# A nanobody against a DUF1090 family protein

A lysine stands beside a glutamate on one helix of the target, a DUF1090 family protein from Phyllobacteriaceae, offering a binder both a positive charge and a long, greasy stalk. Structures and outcomes here are computed, so every effect on binding is a prediction.

Target sequence, possibly a single domain: MRQQLARHCAVRGKSALAVILLFAAPGLGFAQDEDRSTLPKDVRAFMERRDECDHFRNEEAYDEARGVEIEKGVAKFCTGTDAELESLRQRHRRDPAVTKALSSYEADIE

Starting nanobody: DVQLVESGGGLVQPGGSLRLSCAASESISGILSIAWYRQGPGEQRELVAVIVSDGDTYYADSVKGRFTISRDNAKNMVYLLMSNLRPEDTAVYYCNRLRSGPWGQGTQVTVSS

Numbering is sequential along each chain. Every change is made to the nanobody, and each mutant is built from and compared with the incumbent, the best design so far.

## 1. Positions 58 and 99

The first mutant has glycine in place of Tyr58, a CDR2 residue lying on target Ala75, Lys76 and Thr79, and leucine in place of Arg99, a CDR3 residue against target Val74. It scores far below the starting design, with no dependable binding pose. Losing the ring, the charge or both may be responsible.

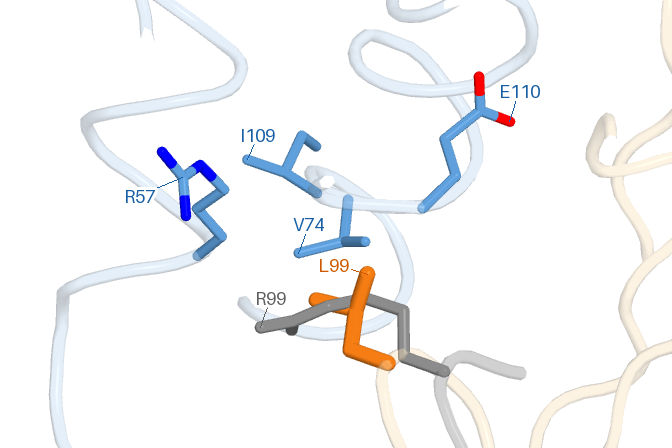
Leucine in place of Arg99 near target Arg57 and Val74, with the old side chain gray, the new one orange and target residues blue. These views use one predicted model apiece and draw its polar contacts as dashes; only those that persist from model to model count as bonds in the text.

## 2. Positions 52 and 101

Isoleucine goes in place of Val52, which touches target Lys72 from CDR2, and threonine in place of Gly101, which has no lasting contact. The mutant scores above the incumbent, and both changes carry forward. Ile52 still meets the lysine, perhaps covering its stalk better. Thr101 makes no stable contact, though an indirect contribution remains possible.

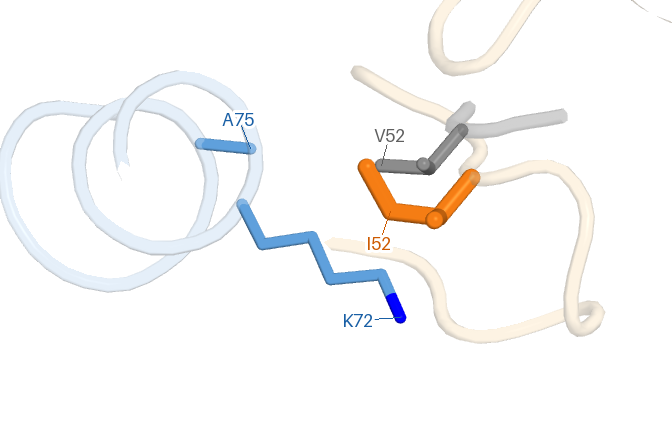
Isoleucine in place of Val52, beside target Lys72 and Ala75.

## 3. Positions 58 and 59

Tryptophan in place of Tyr58 alters the ring over target Ala75, Lys76 and Thr79, while leucine in place of Tyr59 replaces a residue grazing that threonine. The result scores far below the incumbent and lacks a reliable pose. The larger ring may not fit.

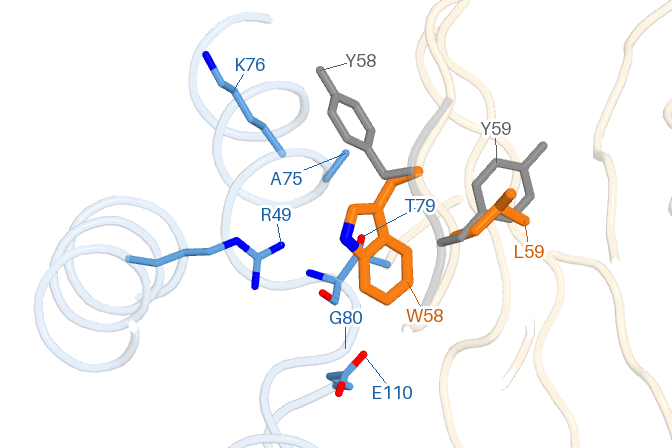
Tryptophan in place of Tyr58 and leucine in place of Tyr59, overlaid on the earlier pose near target Ala75, Lys76 and Thr79.

## 4. Positions 33 and 100

Alanine in place of Ser33 removes a CDR1 hydroxyl from a residue that hydrogen-bonds to target Glu71. Glycine in place of Ser100 trims a residue without lasting contacts. This mutant scores far above the incumbent and succeeds it.

Ala33 still touches target Glu71, and Gly100 has no stable partner. Nanobody Ile52 now reaches that glutamate too, Leu32 meets target Gly67, and framework Leu47 gains a backbone hydrogen bond to target Glu110. Closer seating may outweigh the lost hydrogen bond, although glycine could also help by relaxing CDR3.

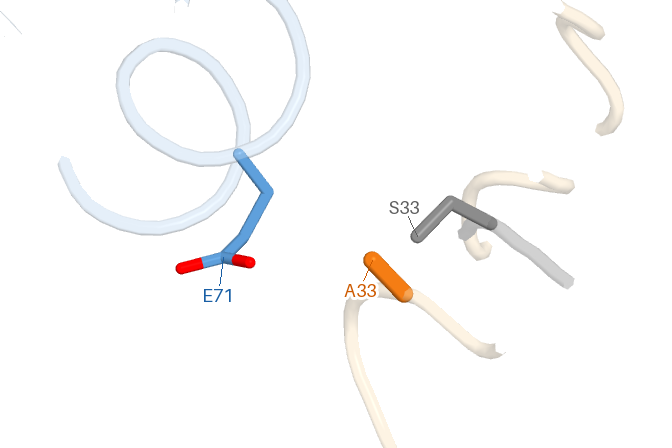
Alanine in place of Ser33, beside target Glu71.

## 5. Positions 56 and 99

In the incumbent, CDR2's Asp56 forms a salt bridge with target Lys72, and Arg99 forms one with target Glu71. With serine in place of Asp56 and glutamate in place of Arg99, the design scores far below the incumbent. No trustworthy pose emerges, plausibly because one attraction vanishes and the other becomes a repulsion.

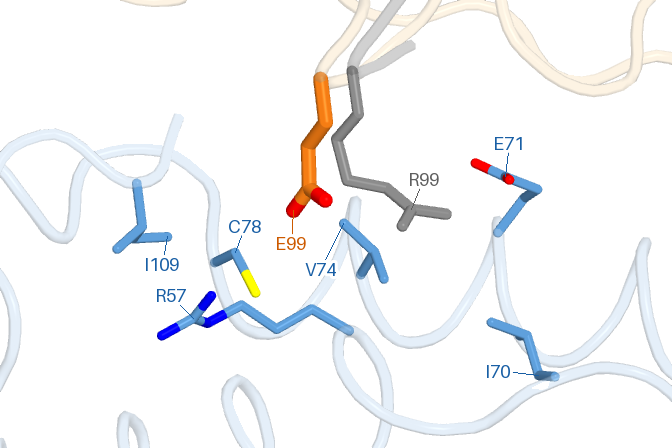
Glutamate in place of Arg99, near target Arg57, Glu71 and Val74.

## 6. Positions 52 and 56

Valine in place of Ile52 shortens a side chain touching target Glu71 and Lys72, and isoleucine in place of Asp56 removes a charged partner of that lysine. The pair scores far below the incumbent. Val52 retains only the lysine, Ile56 has no lasting contact, and the links to target Gly67 and Glu110 disappear. A hydrocarbon seems a poor substitute for the salt bridge.

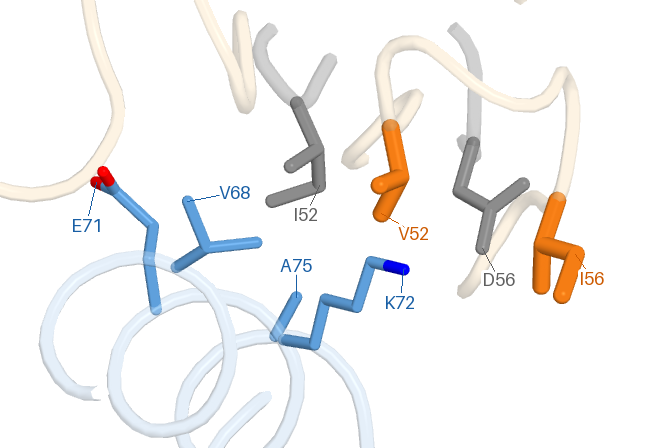
Valine in place of Ile52 and isoleucine in place of Asp56, near target Glu71 and Lys72.

## 7. Positions 32 and 56

Here glutamine stands in place of Leu32, which rests on target Gly67 and Glu71, and tyrosine in place of Asp56, the partner of target Lys72. The mutant scores far below the incumbent and docks differently. Gln32 meets target Val68, Glu71 and Lys72, while Tyr56 lies against target Lys76. The aspartate may have helped fix the orientation.

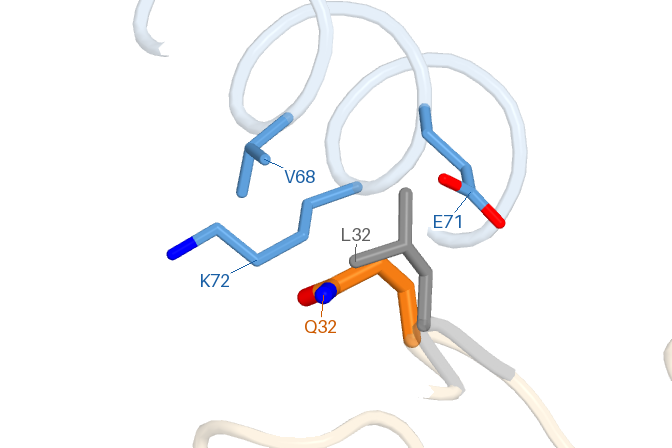
Glutamine in place of Leu32 near target Val68, Glu71 and Lys72, with the old binder overlaid on the new pose.

## 8. Positions 54 and 98

Serine in place of Asp54 removes another CDR2 salt bridge to target Lys72. Glycine in place of Leu98 removes a CDR3 side chain covering target Glu71, Val74 and Ala75. Scoring far below the incumbent, this mutant has no convincing pose. It probably misses the charge, the hydrophobic cover or both.

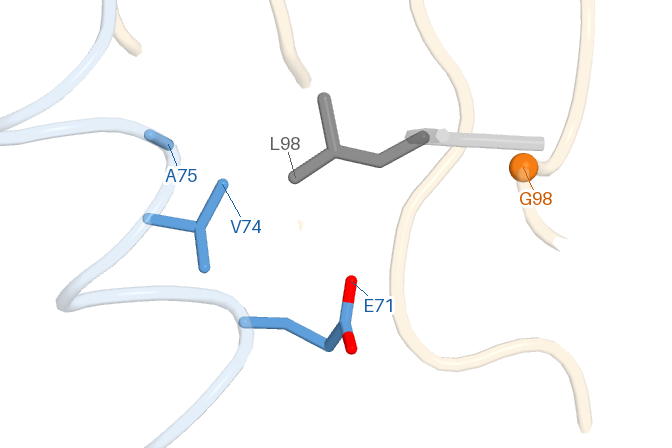
Glycine in place of Leu98, overlaid on the earlier pose near target Glu71, Val74 and Ala75.

## 9. Positions 33 and 99

Ala33 and Arg99 both contact target Glu71, the arginine through a salt bridge. Leucine in place of Ala33 and threonine in place of Arg99 give a design that scores far below the incumbent. Its placement is uncertain: leucine may crowd the helix, and threonine lacks arginine's reach and charge.

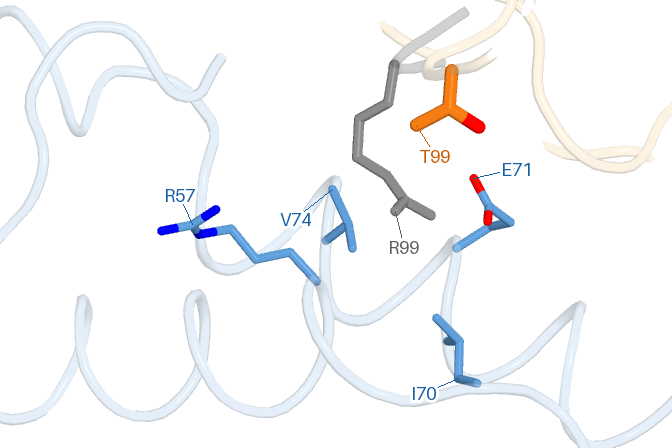
Threonine in place of Arg99, overlaid on the earlier pose near target Glu71 and Val74.

## 10. Positions 32 and 53

This mutant has glutamate in place of Leu32, beside target Gly67 and Glu71, and tyrosine in place of Ser53, which brushes target Val68 from CDR2. It scores far below the incumbent. Both new residues touch the valine, but Ala33 and Ile52 lose target Glu71. That glutamate now neighbors Glu32, suggesting repulsion.

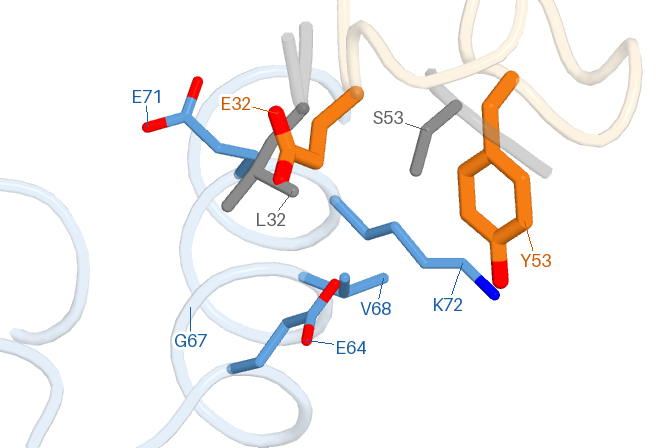
Glutamate in place of Leu32 and tyrosine in place of Ser53, near target Val68 and Glu71.

## 11. Positions 58 and 59

Tyr58 now spans target Lys72, Ala75 and Lys76, while Tyr59 skims target Thr79. Tryptophan in place of Tyr58, this time with asparagine in place of Tyr59, scores far below the incumbent. Again no pose is credible. Tryptophan is the common suspect, although both mutants containing it also give up Tyr59.

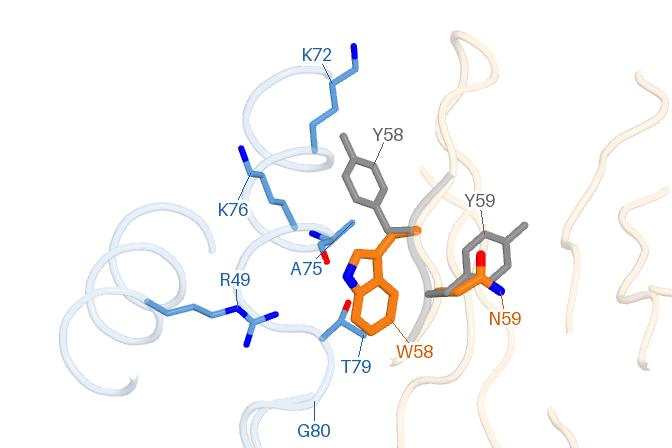
Tryptophan in place of Tyr58 and asparagine in place of Tyr59, overlaid on the earlier pose near target Lys72, Ala75 and Lys76.

## 12. Positions 52 and 58

Glutamate in place of Ile52 and alanine in place of Tyr58 alter two residues resting against target Lys72. The design scores far below the incumbent, without a well-defined pose. Glutamate might attract the lysine, but likely repels neighboring target Glu71, and alanine supplies little surface.

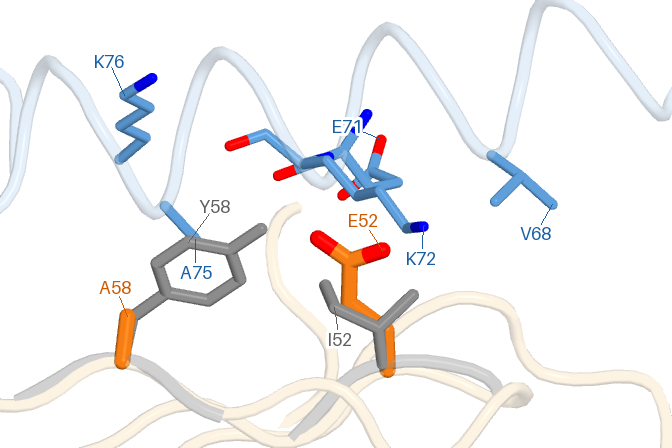
Glutamate in place of Ile52 and alanine in place of Tyr58, overlaid on the earlier pose near target Glu71, Lys72 and Lys76.

## 13. Positions 32 and 58

Asparagine goes in place of Leu32, by target Gly67 and Glu71, and histidine in place of Tyr58, over target Lys72, Ala75 and Lys76. The mutant scores below the incumbent. Asn32 hydrogen-bonds to the glutamate and His58 touches target Ala75, Lys76 and Thr79, but Asp56 loses its salt bridge. A smaller flat ring may preserve part of tyrosine's role.

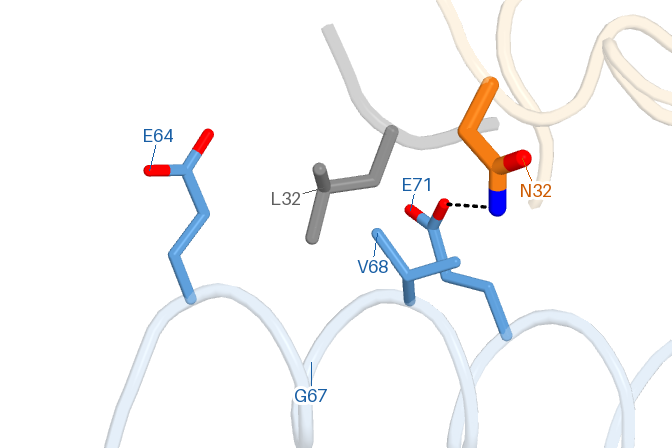
Asparagine in place of Leu32, near target Gly67 and Glu71.

## 14. Positions 54 and 99

Tryptophan in place of Asp54 and tyrosine in place of Arg99 exchange the charged partners of target Lys72 and Glu71 for rings. This combination scores far below the incumbent and finds no secure pose. Aromatic bulk apparently cannot replace these complementary charges.

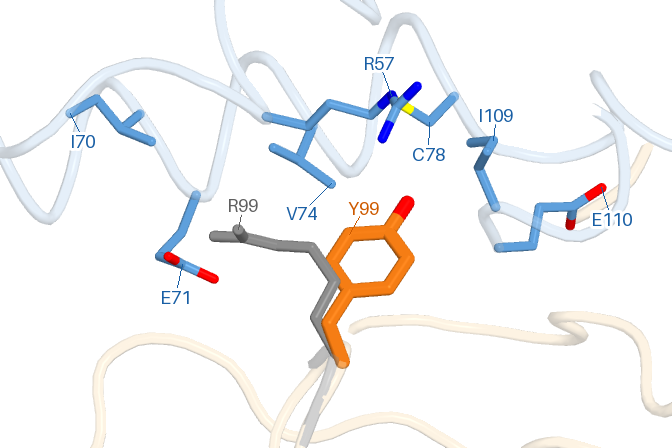
Tyrosine in place of Arg99, near target Arg57, Glu71 and Val74.

## 15. Positions 53 and 54

Ser53 grazes target Val68, and Asp54 pairs with target Lys72. Aspartate in place of Ser53 and glycine in place of Asp54 shift the charge by one position, and the mutant scores below the incumbent. Neither new residue holds a contact, and Ile52 loses the helix. The charge's exact location seems to matter.

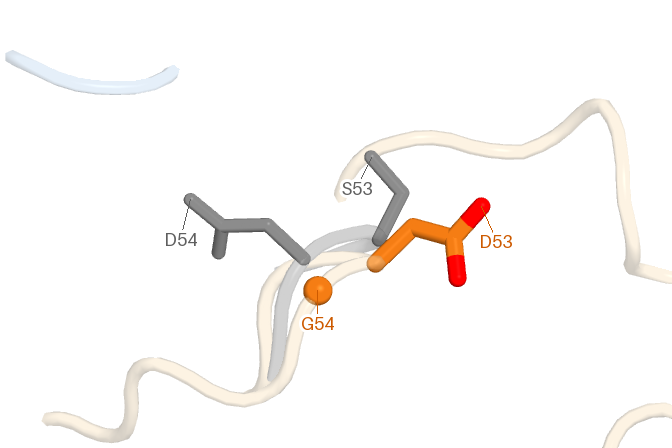
Aspartate in place of Ser53 and glycine in place of Asp54, with the old binder overlaid on the new pose and no target residue near enough to draw.

## 16. Positions 50 and 98

Phenylalanine in place of CDR2's Val50 and arginine in place of Leu98 enlarge two side chains that meet target Ala75. The outcome is a design scoring far below the incumbent, its pose unresolved. This small nonpolar patch may accommodate neither extra bulk nor a buried charge.

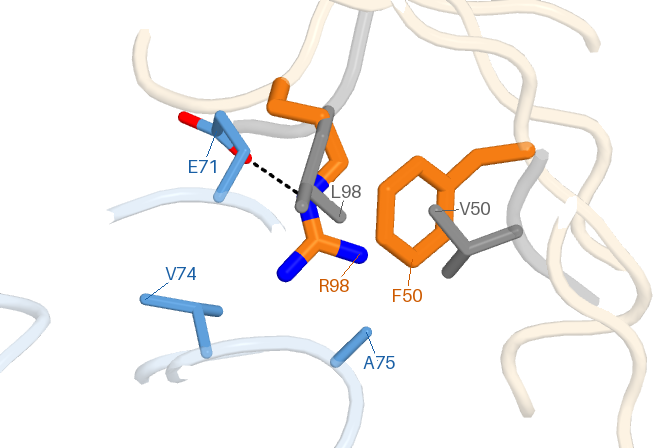
Phenylalanine in place of Val50 and arginine in place of Leu98, near target Glu71, Val74 and Ala75.

## 17. Positions 54 and 56

Glutamine in place of Asp54 and glutamate in place of Asp56 lengthen both salt-bridge partners of target Lys72. The mutant scores far below the incumbent. Gln54 hydrogen-bonds to the lysine, but Glu56 only skims it despite keeping its charge, so length probably matters as well.

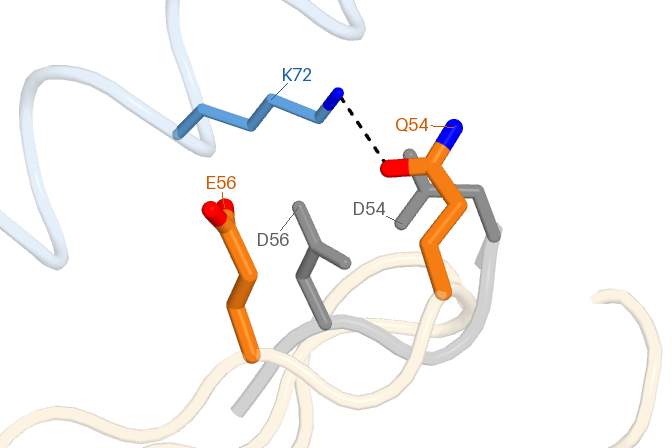
Glutamine in place of Asp54 and glutamate in place of Asp56, beside target Lys72.

## 18. Positions 52 and 58

With glutamine in place of Ile52 and serine in place of Tyr58, the residues flanking target Lys72 become more polar. The design scores far below the incumbent, and its docking is unreliable. Lost nonpolar contact with the helix is a likely cause.

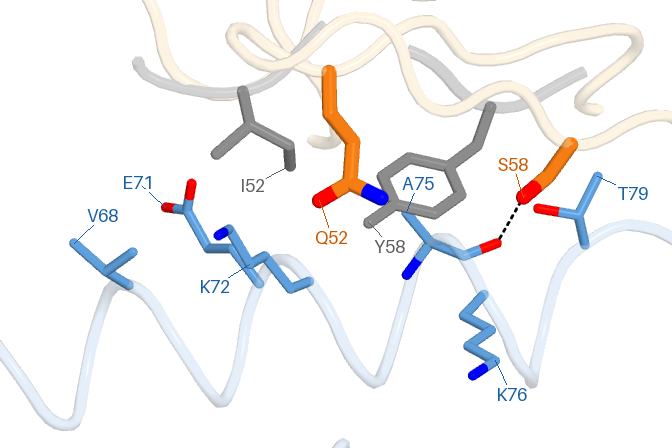
Glutamine in place of Ile52 and serine in place of Tyr58, near target Glu71, Lys72 and Lys76.

## The resulting design

Mutant 4 is the best overall, carrying Ala33, Ile52, Gly100 and Thr101. It scores far above the start, and its predicted interface is moderately confident.

Final sequence: DVQLVESGGGLVQPGGSLRLSCAASESISGILAIAWYRQGPGEQRELVAVIISDGDTYYADSVKGRFTISRDNAKNMVYLLMSNLRPEDTAVYYCNRLRGTPWGQGTQVTVSS

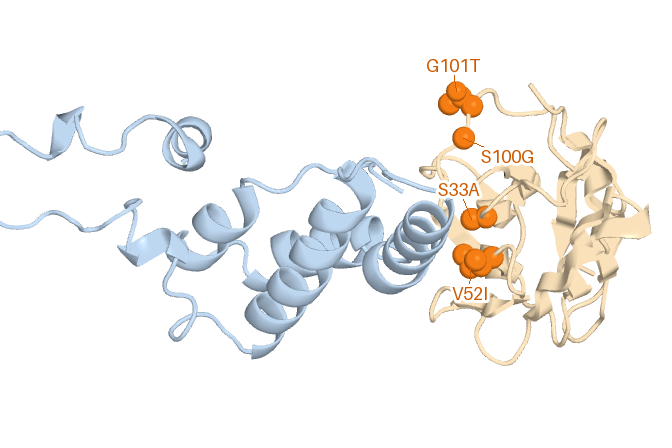
The final complex, with the target pale blue, the nanobody pale orange and side chains that differ from the start as orange spheres.

## What this target wants

Because changes came in pairs, individual preferences remain inferences. The predictions favor surrounding target Lys72 with short acids at nanobody positions 54 and 56, isoleucine at 52 and tyrosine at 58. Target Glu71 is best met by Arg99, with Leu32 and a small Ala33 alongside. Leu98 and Val50 cover the nonpolar patch around target Ala75, while framework Gln44 and Leu47 hydrogen-bond to target Asp108 and Glu110, respectively.

The predictions disfavor acids facing target Glu71, polar replacements at 32 and 52, extra bulk at 33 or 50, and shrinking or enlarging the ring at 58. They likewise argue against giving up Leu98 or Arg99, or moving, lengthening or neutralizing either aspartate.